# Side-chain replacements in an antibody Fv against a UPF0033 protein

The target was a UPF0033 domain-containing protein from Eubacteriales.

Target sequence: MIDARGLSCPMPVVMVQKAVQNGTPATLEVLLDNPCSVENVTRFAHNSGYAVEVAPADEDEFRLTLRKQ

Starting Fv, numbered sequentially along each chain: VH: QVQLVESGGGVVQPGRSLRLSCAASGFTFSDHRMHWVRQAPGKGLEWVALIRAKGGEQYYSDSVKGRFTISRDNSKNTLYLQLKSLRPDDTAVYYCVGQRIRPTGPQQLHWGQGTLVTVSS VL: DIQMTQSPSSLSASIGDRVTITCRASRHIDRRLNWYQHKPGRAPKLLIYEATKLKAGVPSRFSGSGSGTDFTFTISSLQPEDFATYYCQQYDRYSSAFGGGTKVDIK

Folding the sequences together gives this model.
Amino acid sequence: MIDARGLSCPMPVVMVQKAVQNGTPATLEVLLDNPCSVENVTRFAHNSGYAVEVAPADEDEFRLTLRKQ
Amino acid sequence: QVQLVESGGGVVQPGRSLRLSCAASGFTFSDHRMHWVRQAPGKGLEWVALIRAKGGEQYYSDSVKGRFTISRDNSKNTLYLQLKSLRPDDTAVYYCVGQRIRPTGPQQLHWGQGTLVTVSS
Amino acid sequence: DIQMTQSPSSLSASIGDRVTITCRASRHIDRRLNWYQHKPGRAPKLLIYEATKLKAGVPSRFSGSGSGTDFTFTISSLQPEDFATYYCQQYDRYSSAFGGGTKVDIK
């Protein structure tokens, strides 16, 4: 679980990049609070061979589940 | 059809109180955070307060903090603003605004037509 | 509260002109910024959300750019119906703030 809530661009994507590069996990969960970060993490994940599911969490917060294809 | 209809504006003396209401229809009110935004004559738009969709958190601009109270009743699709200790510089048209930020897709944003509050001796 | 500095406060322009309006935030807001058109006697109309995204039905002559603290709104070729006051609006979980507005008048 990566909690990137409250962080400014590009820190949420940087955290996800490091996690994917360090272990190539089969799944990765990410908490975000910015639609811009949702777009950027989704783009990185797709380019890295992961499918992305986006679900609402608390108001204006979003949970992403990345699954390696 | 989306509608936000403000009411409760009027002319009051300084130091008095008013209560504004905003009736919502045509969208899922309980999914939207709600704002009050005002515009004084000849001036720009000024954010006043917000209340989160479930009603548990309220936030105020520094200019109204301690004097105004925002509330909502999701069962009645109604937003409220209690204005206390009114000053002449609170004179403005008060707009009700609904906002829903989605993780993907367009932001939903709805404005009312406003209600006039005049604070005058 | 975040301060939004909008420039210019007014401008005069002719039909067909390119119009550029800027907003600067007092702290980093990513792309949490909307642009509105406001005409007397009407509610403000959303043109651009999330700094750069054109709302459906809004003409393509309107555009927005920027991220972080510096934001630009552009009308590529001014039309008669575009004479209005324009506002930027910052929003976050705890607050919102508007720029001071830009009145666009006919030259």

All structures and binding outcomes here were predicted from modelled interfaces, not measured.

## CDR-H3 and neighbouring loops

The first variant combined heavy-chain Gln99Lys and Ile101Val, both in CDR-H3, and its predicted affinity was far lower than that of the start. Ile101 had rested against target Pro35, while Gln99 had no lasting contact. A shorter side chain or an added charge could have been responsible, but the complex could not be modelled reliably. The starting Fv remained the working design.

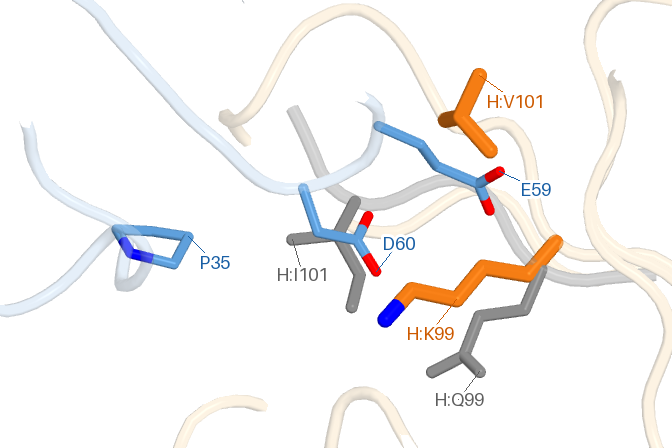
Heavy-chain Gln99Lys and Ile101Val are overlaid on the earlier pose, with old side chains gray, new ones orange, and target Pro35, Glu59 and Asp60 blue. Throughout, dashed lines are the polar contacts of just the one model drawn; the text follows the consensus of the predictions, so the two can differ.

Pairing heavy-chain Pro103Ile in CDR-H3 with light-chain Asp30Arg in CDR-L1 also gave far lower predicted affinity. Pro103 had lain against target Val54 and Phe62, and Asp30 had hydrogen-bonded to target Asn34 and the Cys9 backbone. No dependable binding mode emerged. Arginine cannot accept hydrogen bonds as aspartate does, and isoleucine lacks proline's backbone constraint, so either change was suspect.

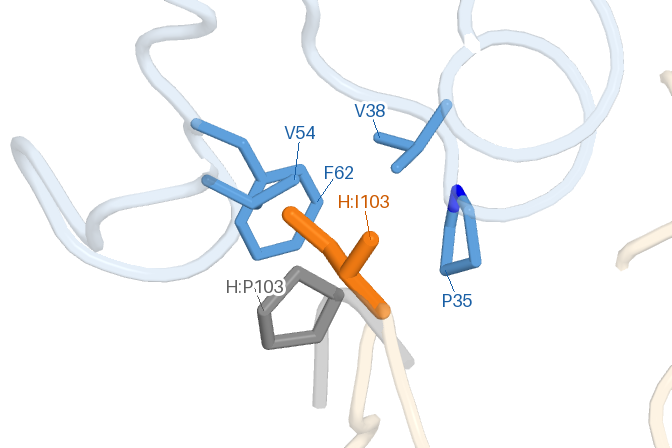
Heavy-chain Pro103Ile is overlaid on the earlier pose beside target Pro35, Val38, Val54 and Phe62.

With heavy-chain Arg52Lys in CDR-H2, plus Ile101Leu and Pro103Thr, predicted affinity was again much lower. Arg52 had formed salt bridges with target Asp58 and Glu59 and a hydrogen bond to the latter's backbone. Lysine kept the charge but had fewer ways to donate hydrogen bonds. With the nonpolar CDR-H3 contacts altered too, and no trustworthy structure, the cause stayed open.

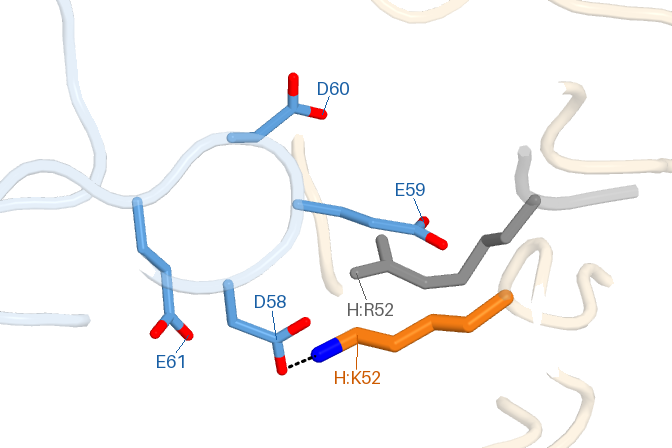
Heavy-chain Arg52Lys appears with target Asp58, Glu59, Asp60 and Glu61.

Heavy-chain Gln107Ser in CDR-H3 and light-chain Thr52Arg in CDR-L2 together lowered predicted affinity. Neither position consistently touched the target before or after. Elsewhere, heavy-chain Ala53 gained packing against target Glu59, and light-chain Asp30 against target Cys9, so the contacts did not explain the loss.

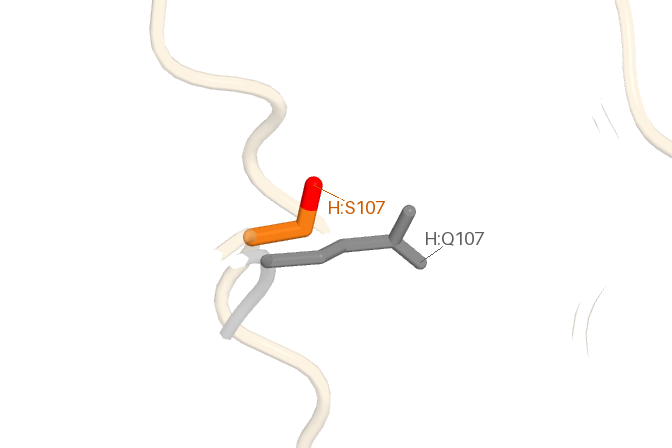
Heavy-chain Gln107Ser is shown with no target residue near enough to draw.

## CDR-L3 and the target's acidic loop

Light-chain Arg93Lys, alone in CDR-L3, gave higher predicted affinity. Arginine had formed salt bridges with target Asp58 and Glu61. Lysine kept the Glu61 bridge, exchanged Asp58 for Asp33 and lay against target Asp60. Since the charge was unchanged, its compact amino group may simply have fitted better among these carboxylates. This variant became the working design.

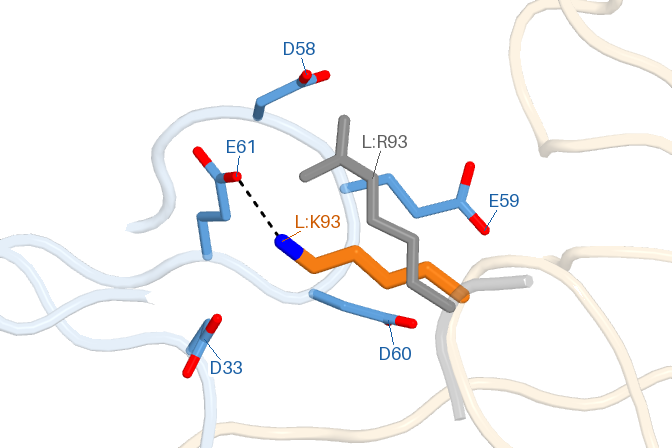
Light-chain Arg93Lys is shown among target Asp33, Asp58, Glu59, Asp60 and Glu61.

## The nonpolar patch around target Phe62

Heavy-chain Pro103Ala on its own left predicted affinity far lower. In the working design, the proline ring had touched target Val38, Val54 and Phe62, whereas the alanine variant could not be placed with confidence. In this setting, the loop may have depended on the ring's nonpolar surface or its stiffness.

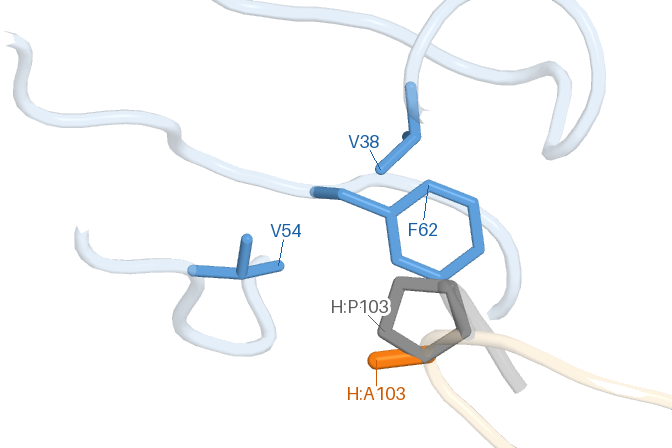
Heavy-chain Pro103Ala is overlaid on the earlier pose near target Val38, Val54 and Phe62.

When heavy-chain Pro103Ala came with light-chain Lys53Tyr in CDR-L2, predicted affinity was likewise far lower. The Fv bound the modelled target in a different pose, where neither new residue made lasting contact. Besides losing the proline's packing, it had lost a positive charge that grazed target Glu39. Tyrosine's own effect could not be separated out.

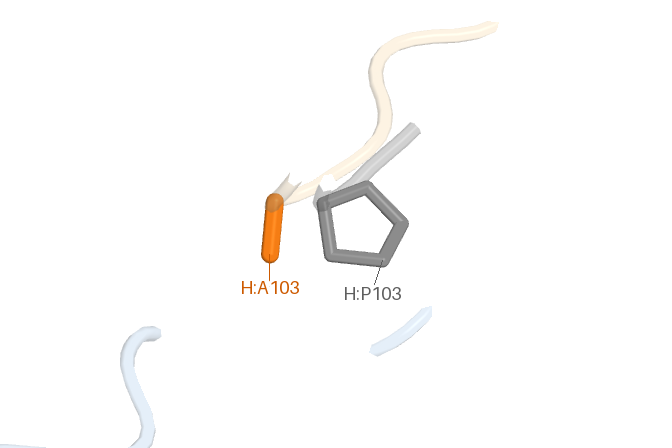
Heavy-chain Pro103Ala is shown with the old binder overlaid on the new pose and no target residue near enough to draw.

Combining heavy-chain Pro103Ala with heavy-chain Ala53Gln in CDR-H2 and light-chain Ser95Asn in CDR-L3 produced higher predicted affinity. Gln53 kept its backbone hydrogen bond to target Glu59, packed against that residue and added a hydrogen bond to target Asp60. Ala103 reached target Val38 and Phe62 but not Val54, and light-chain position 95 still had no stable contact.

Nearby, heavy-chain Lys54 gained packing and a backbone hydrogen bond with target Glu59, and light-chain Asp30 settled against target Cys9. Heavy-chain Arg33 lost its bridge to target Glu59, heavy-chain Ile101 its contact with target Asp60, and light-chain Arg32 its bond to the target Asp33 backbone. A better CDR-H2 hold on the acidic loop plausibly offset the smaller alanine. All three replacements entered the working design.

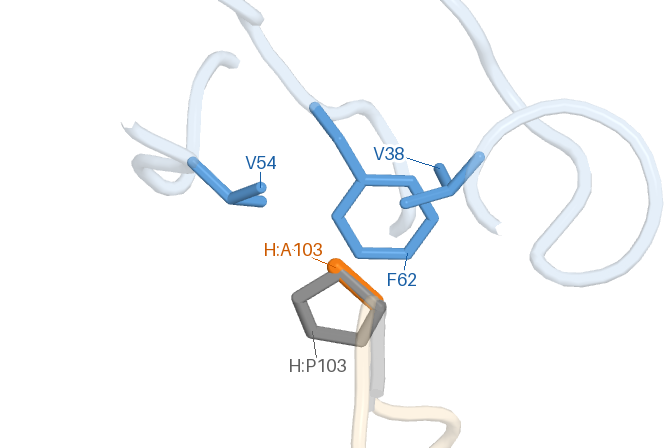
Heavy-chain Pro103Ala appears beside target Val38, Val54 and Phe62.

## The contacts around target Glu59 and Glu61

Heavy-chain Lys54His in CDR-H2 with Arg102Trp in CDR-H3 made predicted affinity much lower. Lys54 had bridged to target Asp58 as well as touching Glu59, while Arg102 had only brushed target Pro35 and Phe62. The new arrangement was uncertain, but removing two positive charges near an acidic surface was a plausible cause, as was tryptophan's bulk.

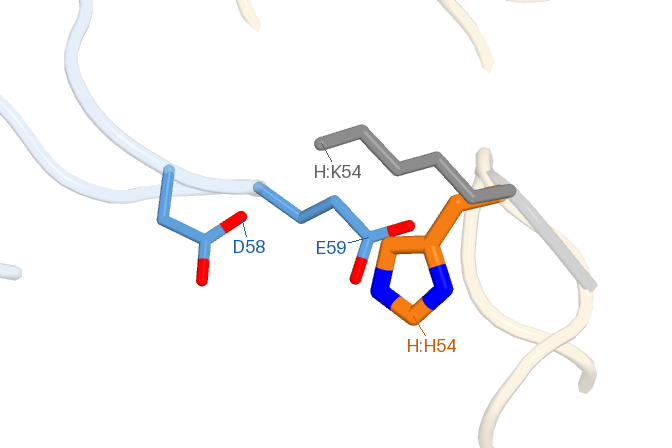
Heavy-chain Lys54His is overlaid on the earlier pose next to target Asp58 and Glu59.

After light-chain Lys93Val, predicted affinity was lower. Lysine had formed salt bridges with target Asp33 and Glu61, while the short, uncharged valine made no persistent contact. This single replacement suggested that the position benefited from reach and positive charge.

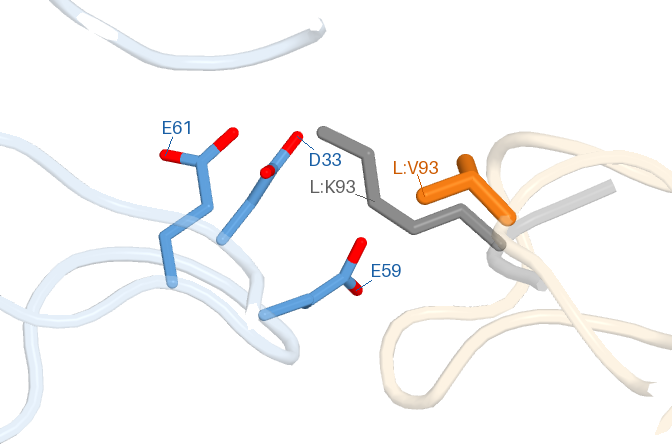
Light-chain Lys93Val is shown with target Asp33, Glu59 and Glu61.

The variant carrying heavy-chain Arg52Met and Ile101Leu had far lower predicted affinity. Arg52 had held target Glu59 through a salt bridge, a backbone hydrogen bond and packing, of which methionine could offer only the last. Leucine's different branching might also have disturbed the contact with target Pro35. No reliable model was available to distinguish these effects.

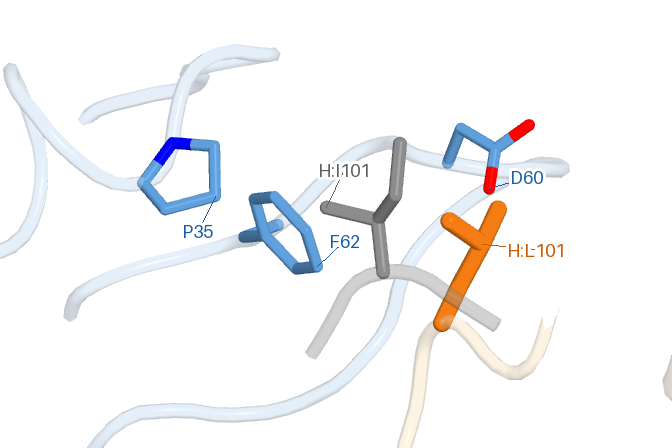
Heavy-chain Ile101Leu is overlaid on the earlier pose with target Pro35, Asp60 and Phe62.

Heavy-chain Gln53His with light-chain Arg31Tyr in CDR-L1 sharply lowered predicted affinity. Gln53 had engaged target Glu59 and Asp60, while Arg31 had rested on target Cys36 and bridged to Glu39. The variant had no well-defined placement. Rigid rings may have been poor substitutes for these flexible polar side chains, and tyrosine also removed a charge.

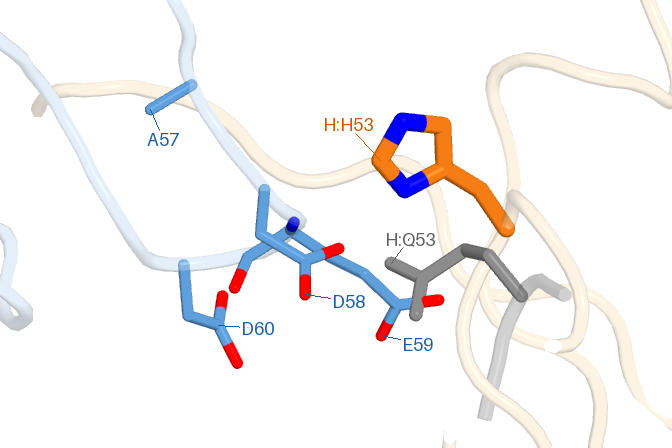
Heavy-chain Gln53His appears with target Ala57, Asp58, Glu59 and Asp60.

For heavy-chain Arg33His in CDR-H1, heavy-chain Ile101Val and light-chain Lys93Tyr together, predicted affinity was far lower. Arg33 had paired with target Asp60, Lys93 with target Asp33 and Glu61, and Ile101 had touched target Pro35. Losing salt bridges from both chains probably contributed, although the structure was too uncertain to show it.

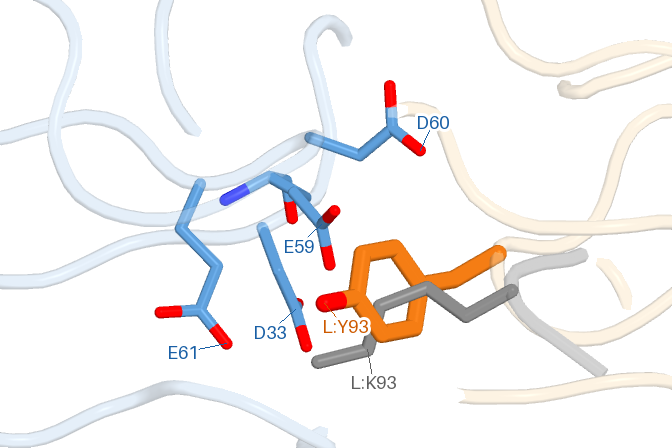
Light-chain Lys93Tyr is overlaid on the earlier pose among target Asp33, Glu59, Asp60 and Glu61.

The single heavy-chain reversion Gln53Ala led to far lower predicted affinity. It removed the amide that had hydrogen-bonded to target Asp60 and shortened a residue packed against target Glu59, and no convincing complex remained. This isolated glutamine's importance while heavy-chain position 103 was alanine, supporting the idea that it had compensated for the missing proline.

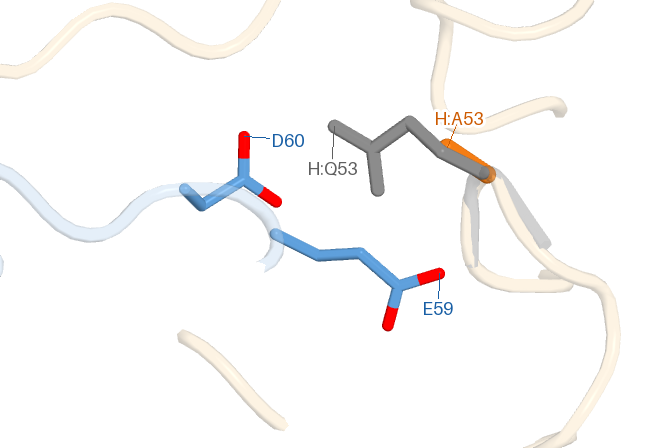
Heavy-chain Gln53Ala is overlaid on the earlier pose beside target Glu59 and Asp60.

## The target helix and adjoining strands

Light-chain Glu50Tyr in CDR-L2 resulted in lower predicted affinity. Glutamate had lain against target Pro35, and tyrosine touched both Pro35 and Cys36. The wider contact did not account for the decline, and the working design kept glutamate.

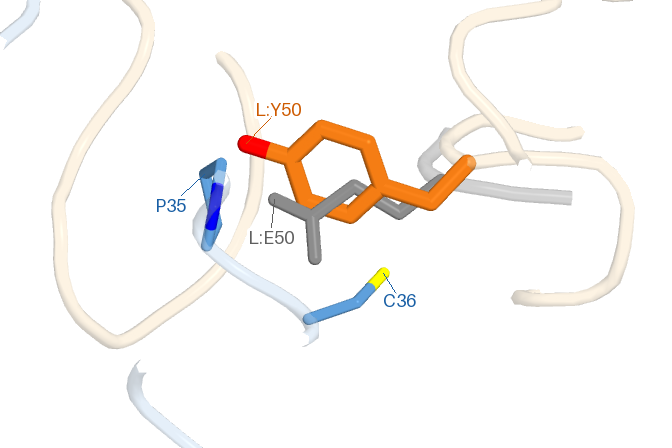
Light-chain Glu50Tyr is shown against target Pro35 and Cys36.

With heavy-chain Ala103Pro and Leu109Val, both in CDR-H3, predicted affinity was higher. Proline regained target Val54 alongside Val38 and Phe62, and light-chain Arg32 recovered its hydrogen bond to the target Asp33 backbone. Heavy-chain position 109 made no lasting contact in either form. Fuller coverage of the nonpolar patch was the likelier explanation, though an indirect contribution from valine remained possible. Both replacements were kept.

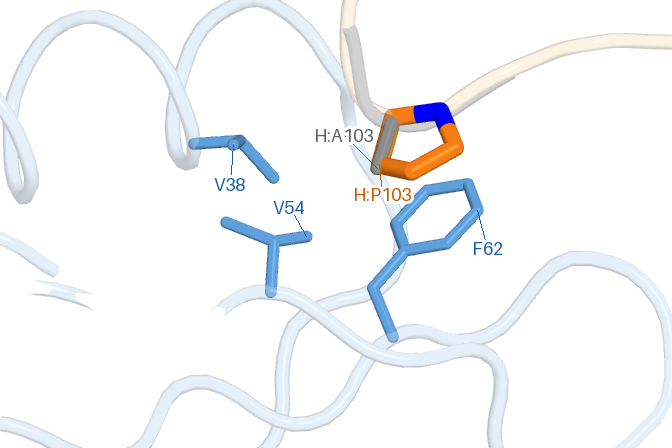
Heavy-chain Ala103Pro appears with target Val38, Val54 and Phe62.

## The whole interface

That variant was the best overall, with far higher predicted affinity than the start and a confidently modelled interface. It carried heavy-chain Ala53Gln and Leu109Val and light-chain Arg93Lys and Ser95Asn.

Final Fv: VH: QVQLVESGGGVVQPGRSLRLSCAASGFTFSDHRMHWVRQAPGKGLEWVALIRQKGGEQYYSDSVKGRFTISRDNSKNTLYLQLKSLRPDDTAVYYCVGQRIRPTGPQQVHWGQGTLVTVSS VL: DIQMTQSPSSLSASIGDRVTITCRASRHIDRRLNWYQHKPGRAPKLLIYEATKLKAGVPSRFSGSGSGTDFTFTISSLQPEDFATYYCQQYDKYNSAFGGGTKVDIK

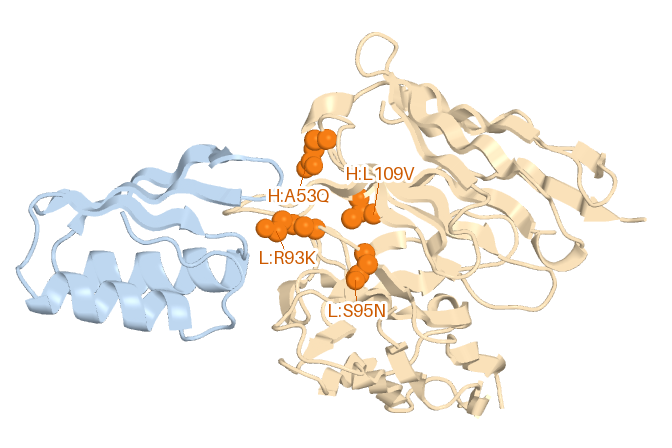
The final complex is shown with the target pale blue, the binder pale orange and side chains that differ from the start as orange spheres.

The predictions favored long, positive or hydrogen-bonding side chains facing target Asp33 and the acidic stretch from Asp58 to Glu61. Heavy-chain Arg33, Arg52, Gln53 and Lys54 and light-chain Arg32 and Lys93 supplied them. Single replacements supported glutamine over alanine at heavy-chain 53, and lysine over arginine or valine at light-chain 93.

On the nonpolar surface, the preferred design set heavy-chain Ile101 against target Pro35 and heavy-chain Pro103 against target Val38, Val54 and Phe62. Light-chain Asp30 hydrogen-bonded to target Cys9 and Asn34, while light-chain Arg31 and Lys53 complemented target Glu39.

The predictions argued against removing positive charges that faced target carboxylates, putting tyrosine at light-chain 50, or shrinking heavy-chain Pro103 without support elsewhere. Every variant that changed heavy-chain Ile101 also fared poorly, but like most of the charged residues it was only replaced alongside others, so its individual importance remained an inference.